# Designing a nanobody against a rhodanese-like domain-containing protein

Target, a rhodanese-like domain-containing protein: MQVKEIDVDGFASARDGFEVLDVRSPEEFASGHVPGAVNVPLPGLGAVAGRFAGQRVFVICQSGGRSATAARTLTAAGADATSVAGGTAGWLESGRRVDTGL

Starting nanobody, numbered sequentially along its chain: QVQLQESGGGLVQPGGSLRLSCAASGFSENIFFMYWVRQAPEKGLEWVSTIEDPTGITYYKDSVKGRFTVSRDNAKNTLYLQMNSLKPEDAAQYYCATLEINRGRNRKYRGQGTQVTVSS

All structures and binding effects here came from computation, not measurement.

## Step 1: N30L

N30L replaced a CDR1 asparagine that hydrogen-bonded to target R51. Compared with the start, it was predicted to preserve affinity, and it was not kept. Leucine made no lasting contact, but binder E29 traded its backbone hydrogen bond to R51 for a salt bridge, perhaps compensating.

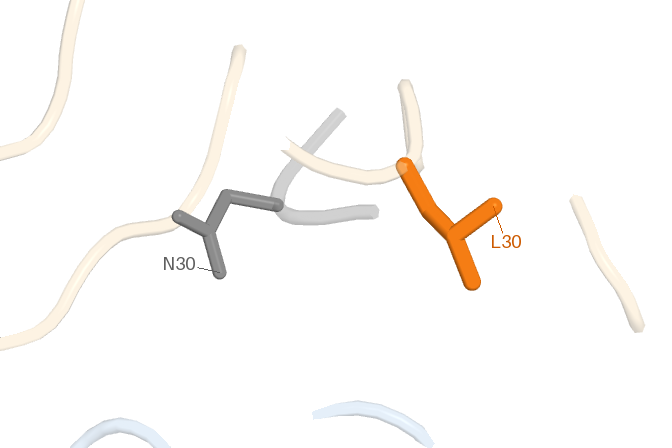
N30L, with the old binder overlaid on the new pose, the old side chain gray and the new orange; target residues, elsewhere blue, are too distant to draw. These views use one predicted model apiece and draw its polar contacts as dashes; the text goes by what most predictions agree on, which may be fewer bonds.

## Step 2: G104L

In CDR3, G104 grazed target E19 and Q55. Following G104L, the nanobody was expected to bind about as tightly, so glycine stayed. Leucine only brushed Q55, apparently finding little surface to cover.

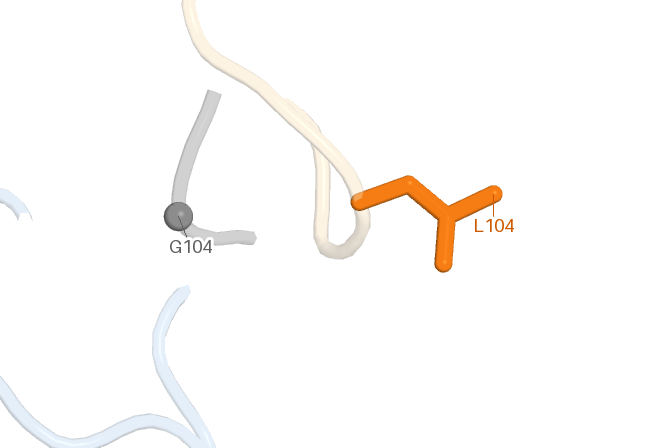
G104L, with the old binder overlaid on the new pose and no target residue near enough to draw.

## Step 3: E52M, Y59I and K108Y

In CDR2, E52 skimmed target P41 and G44, while Y59 rested against target P26 and P41. CDR3's K108 hydrogen-bonded to the backbone of target L102. The three replacements were modelled as probably neutral and were set aside. Methionine met target P43 and G44, isoleucine retained both of Y59's prolines, and Y108 lost the hydrogen bond. Gains and losses may have cancelled.

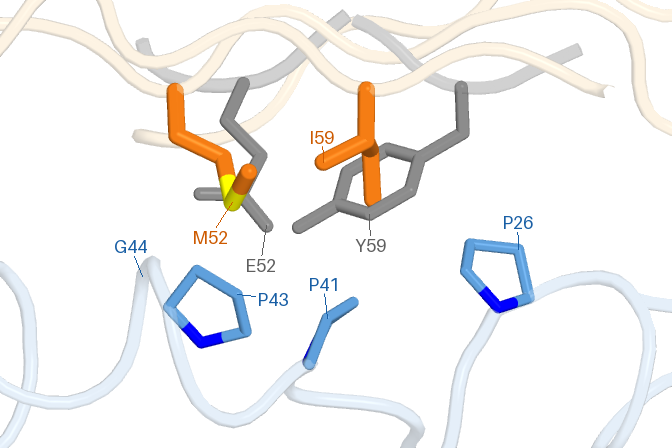
Y59I and E52M with target P26, P41, P43 and G44.

## Step 4: Y59Q

Y59Q exchanged the ring lying against target P26 and P41 for a polar amide. Binding was expected to decrease sharply relative to the start. Glutamine held only P26, and binder I57 lost target P43. These prolines probably favored a nonpolar partner.

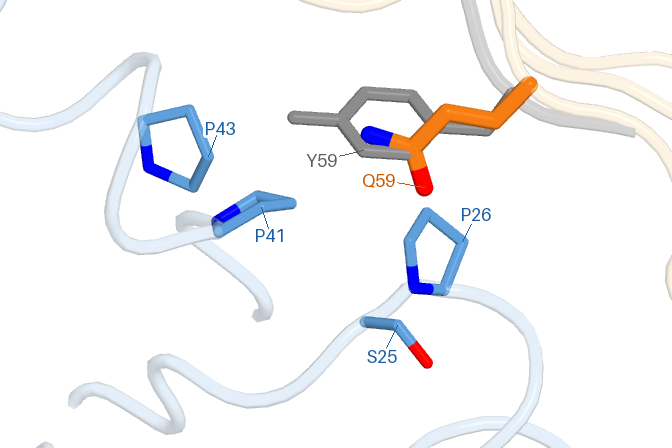
Y59Q with target S25, P26, P41 and P43.

## Step 5: T50F

T50F enlarged a CDR2 residue that just reached target P26. It was predicted to reduce affinity. Phenylalanine lay against target P26 and P41, and binder W47 took over target L102 from binder V37. The contacts did not explain the decline.

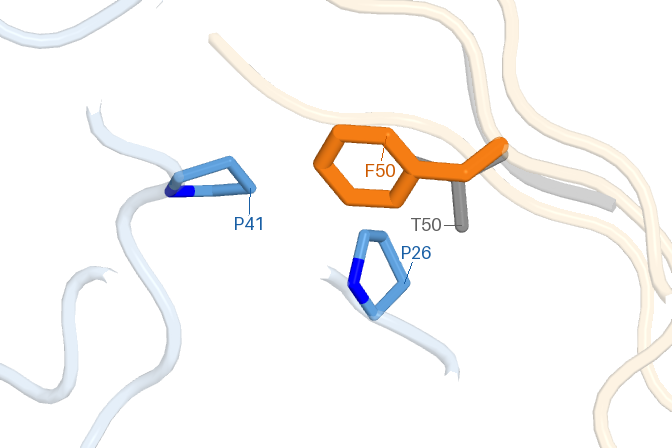
T50F with target P26 and P41.

## Step 6: E52R and Y59V

Binder E52 lightly touched target P41 and G44, and binder Y59 covered target P26 and P41. Following E52R and Y59V, the nanobody was predicted to bind far less tightly. It could not be placed reliably on the target. A bulky positive charge, the missing ring or both could have been responsible.

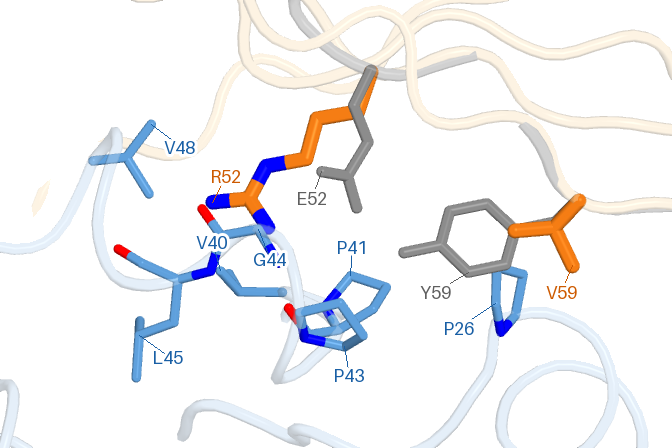
Y59V and E52R overlaid on the earlier design's pose, with target P26, V40, P41, P43, G44, L45 and V48.

## Step 7: I57V and K108R

I57V shortened the CDR2 side chain against target P43, while K108R replaced the lysine bonded to target L102's backbone. The model rated this as probably a much worse binder. Valine lost P43, and arginine only skirted target A37, V38 and L102. Either loss could have mattered.

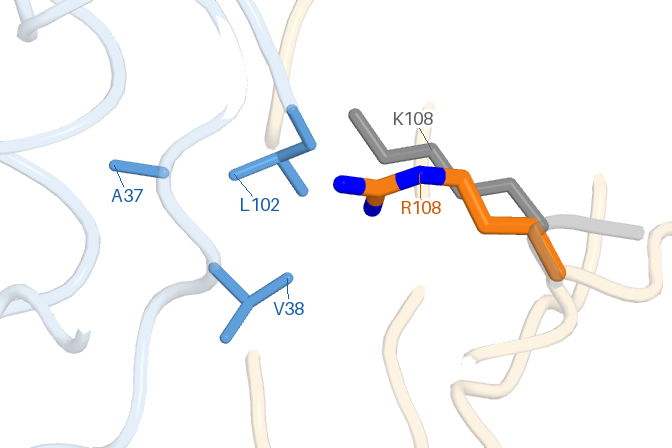
K108R with target A37, V38 and L102.

## Step 8: N30D, F33I and Y59F

In CDR1, N30 bonded to target R51 and F33 leaned on target V40 and P41. Binder Y59 met target P26 and P41. With all three replaced, binding was expected to stay level with the start, which remained the best design so far. Aspartate formed a salt bridge with R51, isoleucine made only glancing contacts, and phenylalanine retained both prolines. That packing apparently needed no hydroxyl.

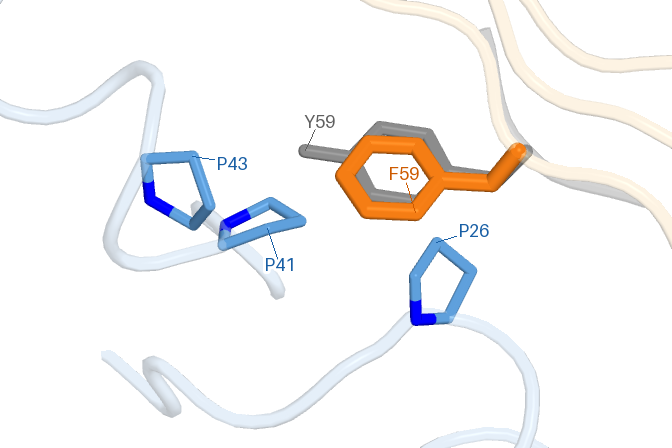
Y59F with target P26, P41 and P43.

## Step 9: N30T and N106S

Binder N30 hydrogen-bonded to target R51, and CDR3's N106 to target E19. Together, N30T and N106S were predicted to enhance affinity, and both were carried forward. T30 made a backbone hydrogen bond with R51, as did binder I101 and G104. Serine kept the E19 bond, added one involving backbone and nestled against target V38. Shorter side chains may have let the loops settle closer, though neither replacement was tested alone.

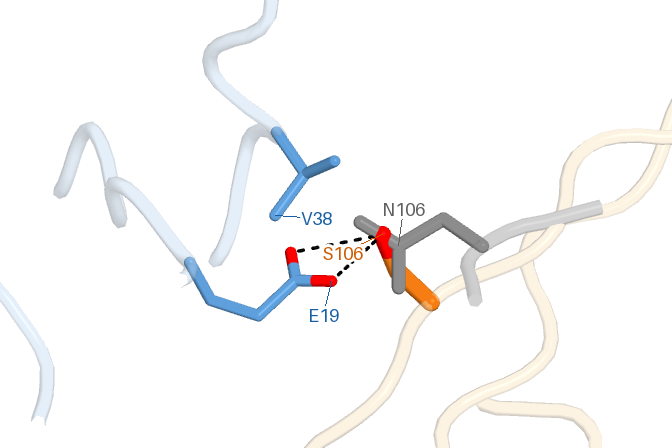
N106S with target E19 and V38.

## Step 10: E52L, D53V and K108R

In CDR2, E52 grazed target P41 and G44, and D53 had no stable partner. Binder K108 now only brushed target A37, V38 and L102. Following these replacements, the nanobody was predicted to bind more tightly, and it became the best design so far. Leucine pressed against target P41 and P43, while valine stayed free and arginine remained peripheral. Removing charge beside the prolines plausibly helped, but the credit could not be divided. Arginine's presence here also made I57V the likelier culprit in step 7.

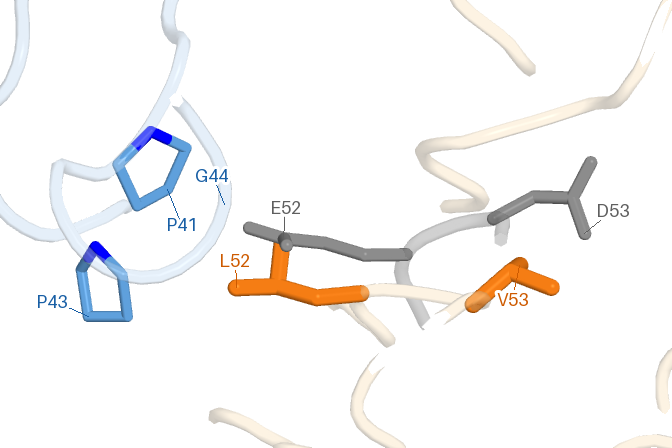
E52L and D53V with target P41, P43 and G44.

## Step 11: I101E

CDR3's I101 sat against target V48, R51 and F52, with a backbone hydrogen bond to R51. The prediction marked I101E as probably a far worse binder than the best design so far. No dependable bound arrangement emerged. Despite the nearby arginine, this largely hydrophobic site probably could not accommodate a carboxylate, which is costly to strip of water.

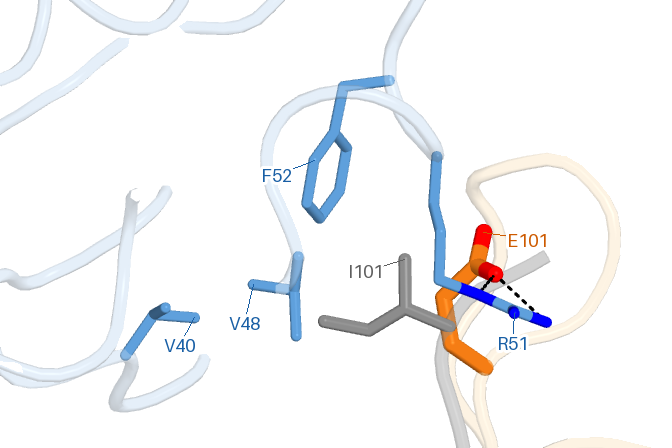
I101E with target V40, V48, R51 and F52.

## Step 12: F33T

Binder F33 now contacted target V40 and V48. With F33T, binding was expected to increase relative to the best design so far, and the replacement was kept. Threonine made no persistent contact. However, neighboring binder F32 left target A47 and R51 for V40 and P41, and binder T30 gained a backbone hydrogen bond to R51. Removing one ring seemingly made room for the other.

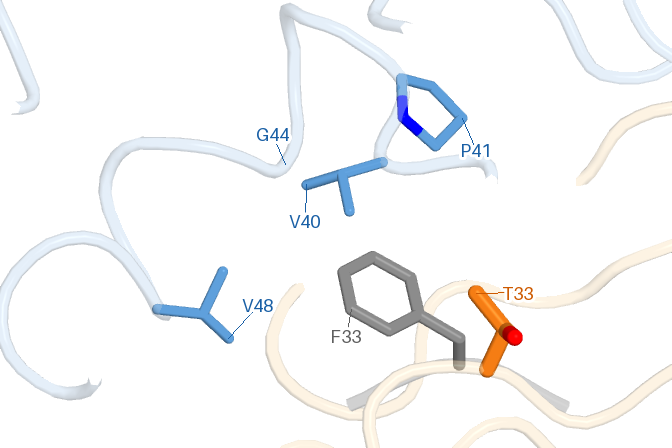
F33T with target V40, P41, G44 and V48.

## Step 13: Y59I and S106N

Binder Y59 covered target P26 and P41, while binder S106 engaged target E19 and V38. Compared with the best design so far, Y59I with S106N was predicted to reduce affinity greatly. The nanobody shifted, isoleucine held only P41, and asparagine still bonded to E19 but lost the backbone bond and V38. Y59I had been tolerated in step 3, which cast suspicion on S106N, although the surrounding residues differed.

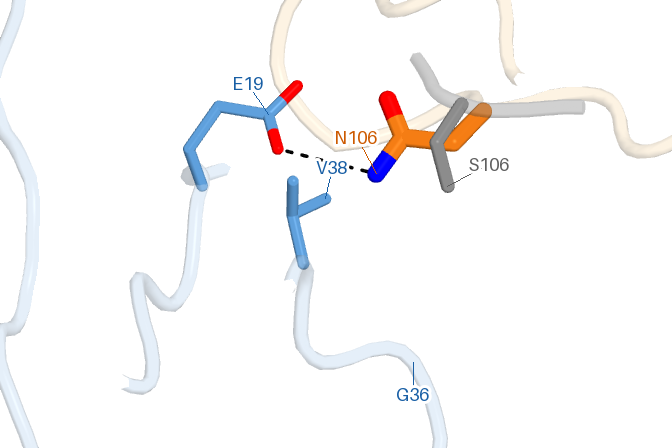
S106N with target E19, G36 and V38, the old binder overlaid on the new pose.

## Step 14: Y35W and S106T

CDR1's Y35 rested on target L102, and binder S106 held target E19 and V38. Following Y35W and S106T, the nanobody was expected to bind as tightly as the best design so far, and neither was adopted. Tryptophan retained L102, and threonine preserved serine's bonds while reaching target F52, though binder Y59 lost target P41. Either small hydroxyl side chain seemed to suit E19.

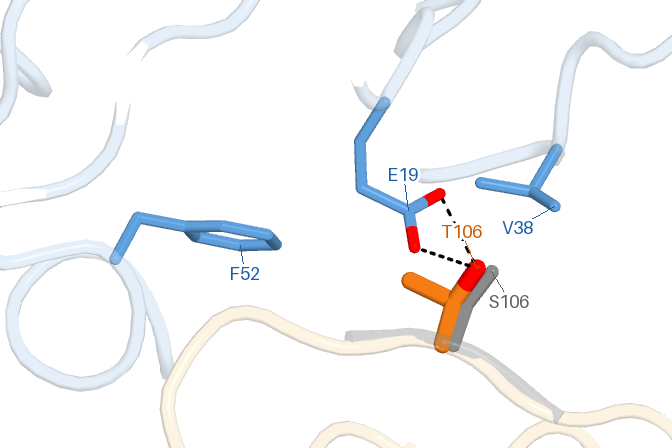
S106T with target E19, V38 and F52.

## Step 15: L52G and L99Q

Binder L52 lay against target P41, and CDR3's L99 against target V38. The double replacement was modelled as probably a worse binder. Glycine lost its contact, glutamine only skimmed target V38 and N39, and binder F32 gave up target P41, G44 and V48 while gaining V38. Lost hydrophobic packing at either position was a plausible cause.

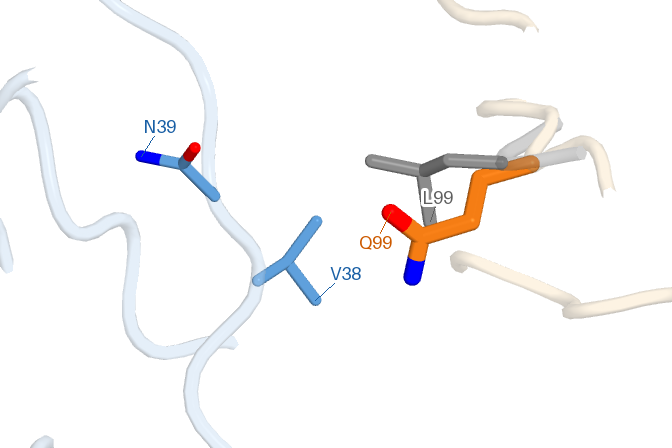
L99Q with target V38 and N39.

## Step 16: T30N, F32L and R108Y

In CDR1, T30 made a backbone hydrogen bond with target R51, and F32 spanned target V40, P41, G44 and V48. Binder R108 grazed target A37 and V38. With these replacements, binding was expected to decrease relative to the best design so far. Asparagine kept the backbone bond and tyrosine settled against target V38 and L102, but leucine reached only V40 and V48. Losing the broad F32 ring was a possible reason, though it was not tested alone.

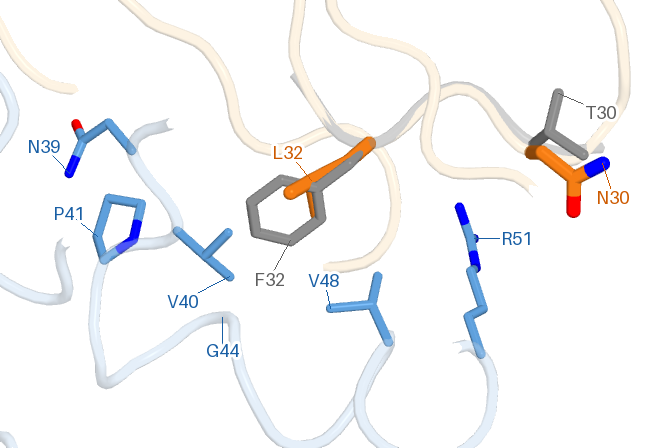
F32L and T30N with target N39, V40, P41, G44, V48 and R51.

## The final design

The overall best came from step 12. It carried N30T, F33T, E52L, D53V, N106S and K108R, and was predicted to bind far better than the start, with a confidently modelled interface.

Final sequence: QVQLQESGGGLVQPGGSLRLSCAASGFSETIFTMYWVRQAPEKGLEWVSTILVPTGITYYKDSVKGRFTVSRDNAKNTLYLQMNSLKPEDAAQYYCATLEINRGRSRRYRGQGTQVTVSS

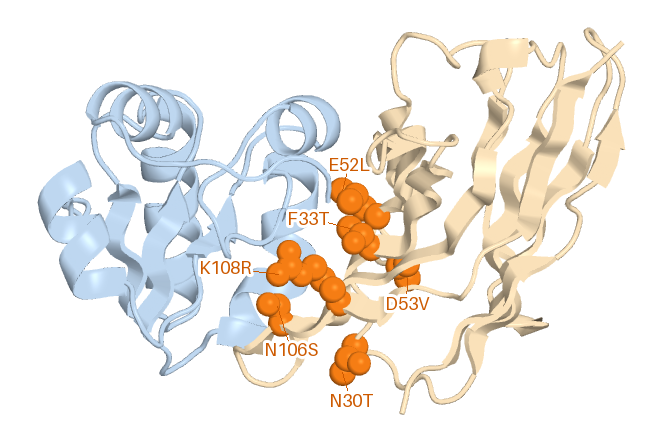
The whole final complex, with the target pale blue, the binder pale orange and side chains differing from the start as orange spheres.

## What this target wants from a binder

The predictions favored nonpolar cover for target P26, P41 and P43, supplied by binder W47, L52, I57 and an aromatic residue at 59. Hydrophobic packing continued with binder F32 across target V40, P41, G44 and V48, helped by a small neighbor at 33. Binder I101 lay against target R51 and F52, binder L99 against target V38, and an aromatic at binder position 35 against target L102.

The favored polar contacts were backbone hydrogen bonds linking binder positions 30, 101 and 104 to target R51, and a small hydroxyl side chain at binder position 106 facing target E19.

The clearest binder changes to avoid were glutamate at 101, glutamine at 59 and phenylalanine at 50. Combined replacements also argued, less directly, against shrinking 32 or 57, placing glycine or arginine at 52, or making 99 polar. Extra contacts alone did not ensure tighter predicted binding, and a smaller residue could be preferable when its neighbor took over the surface.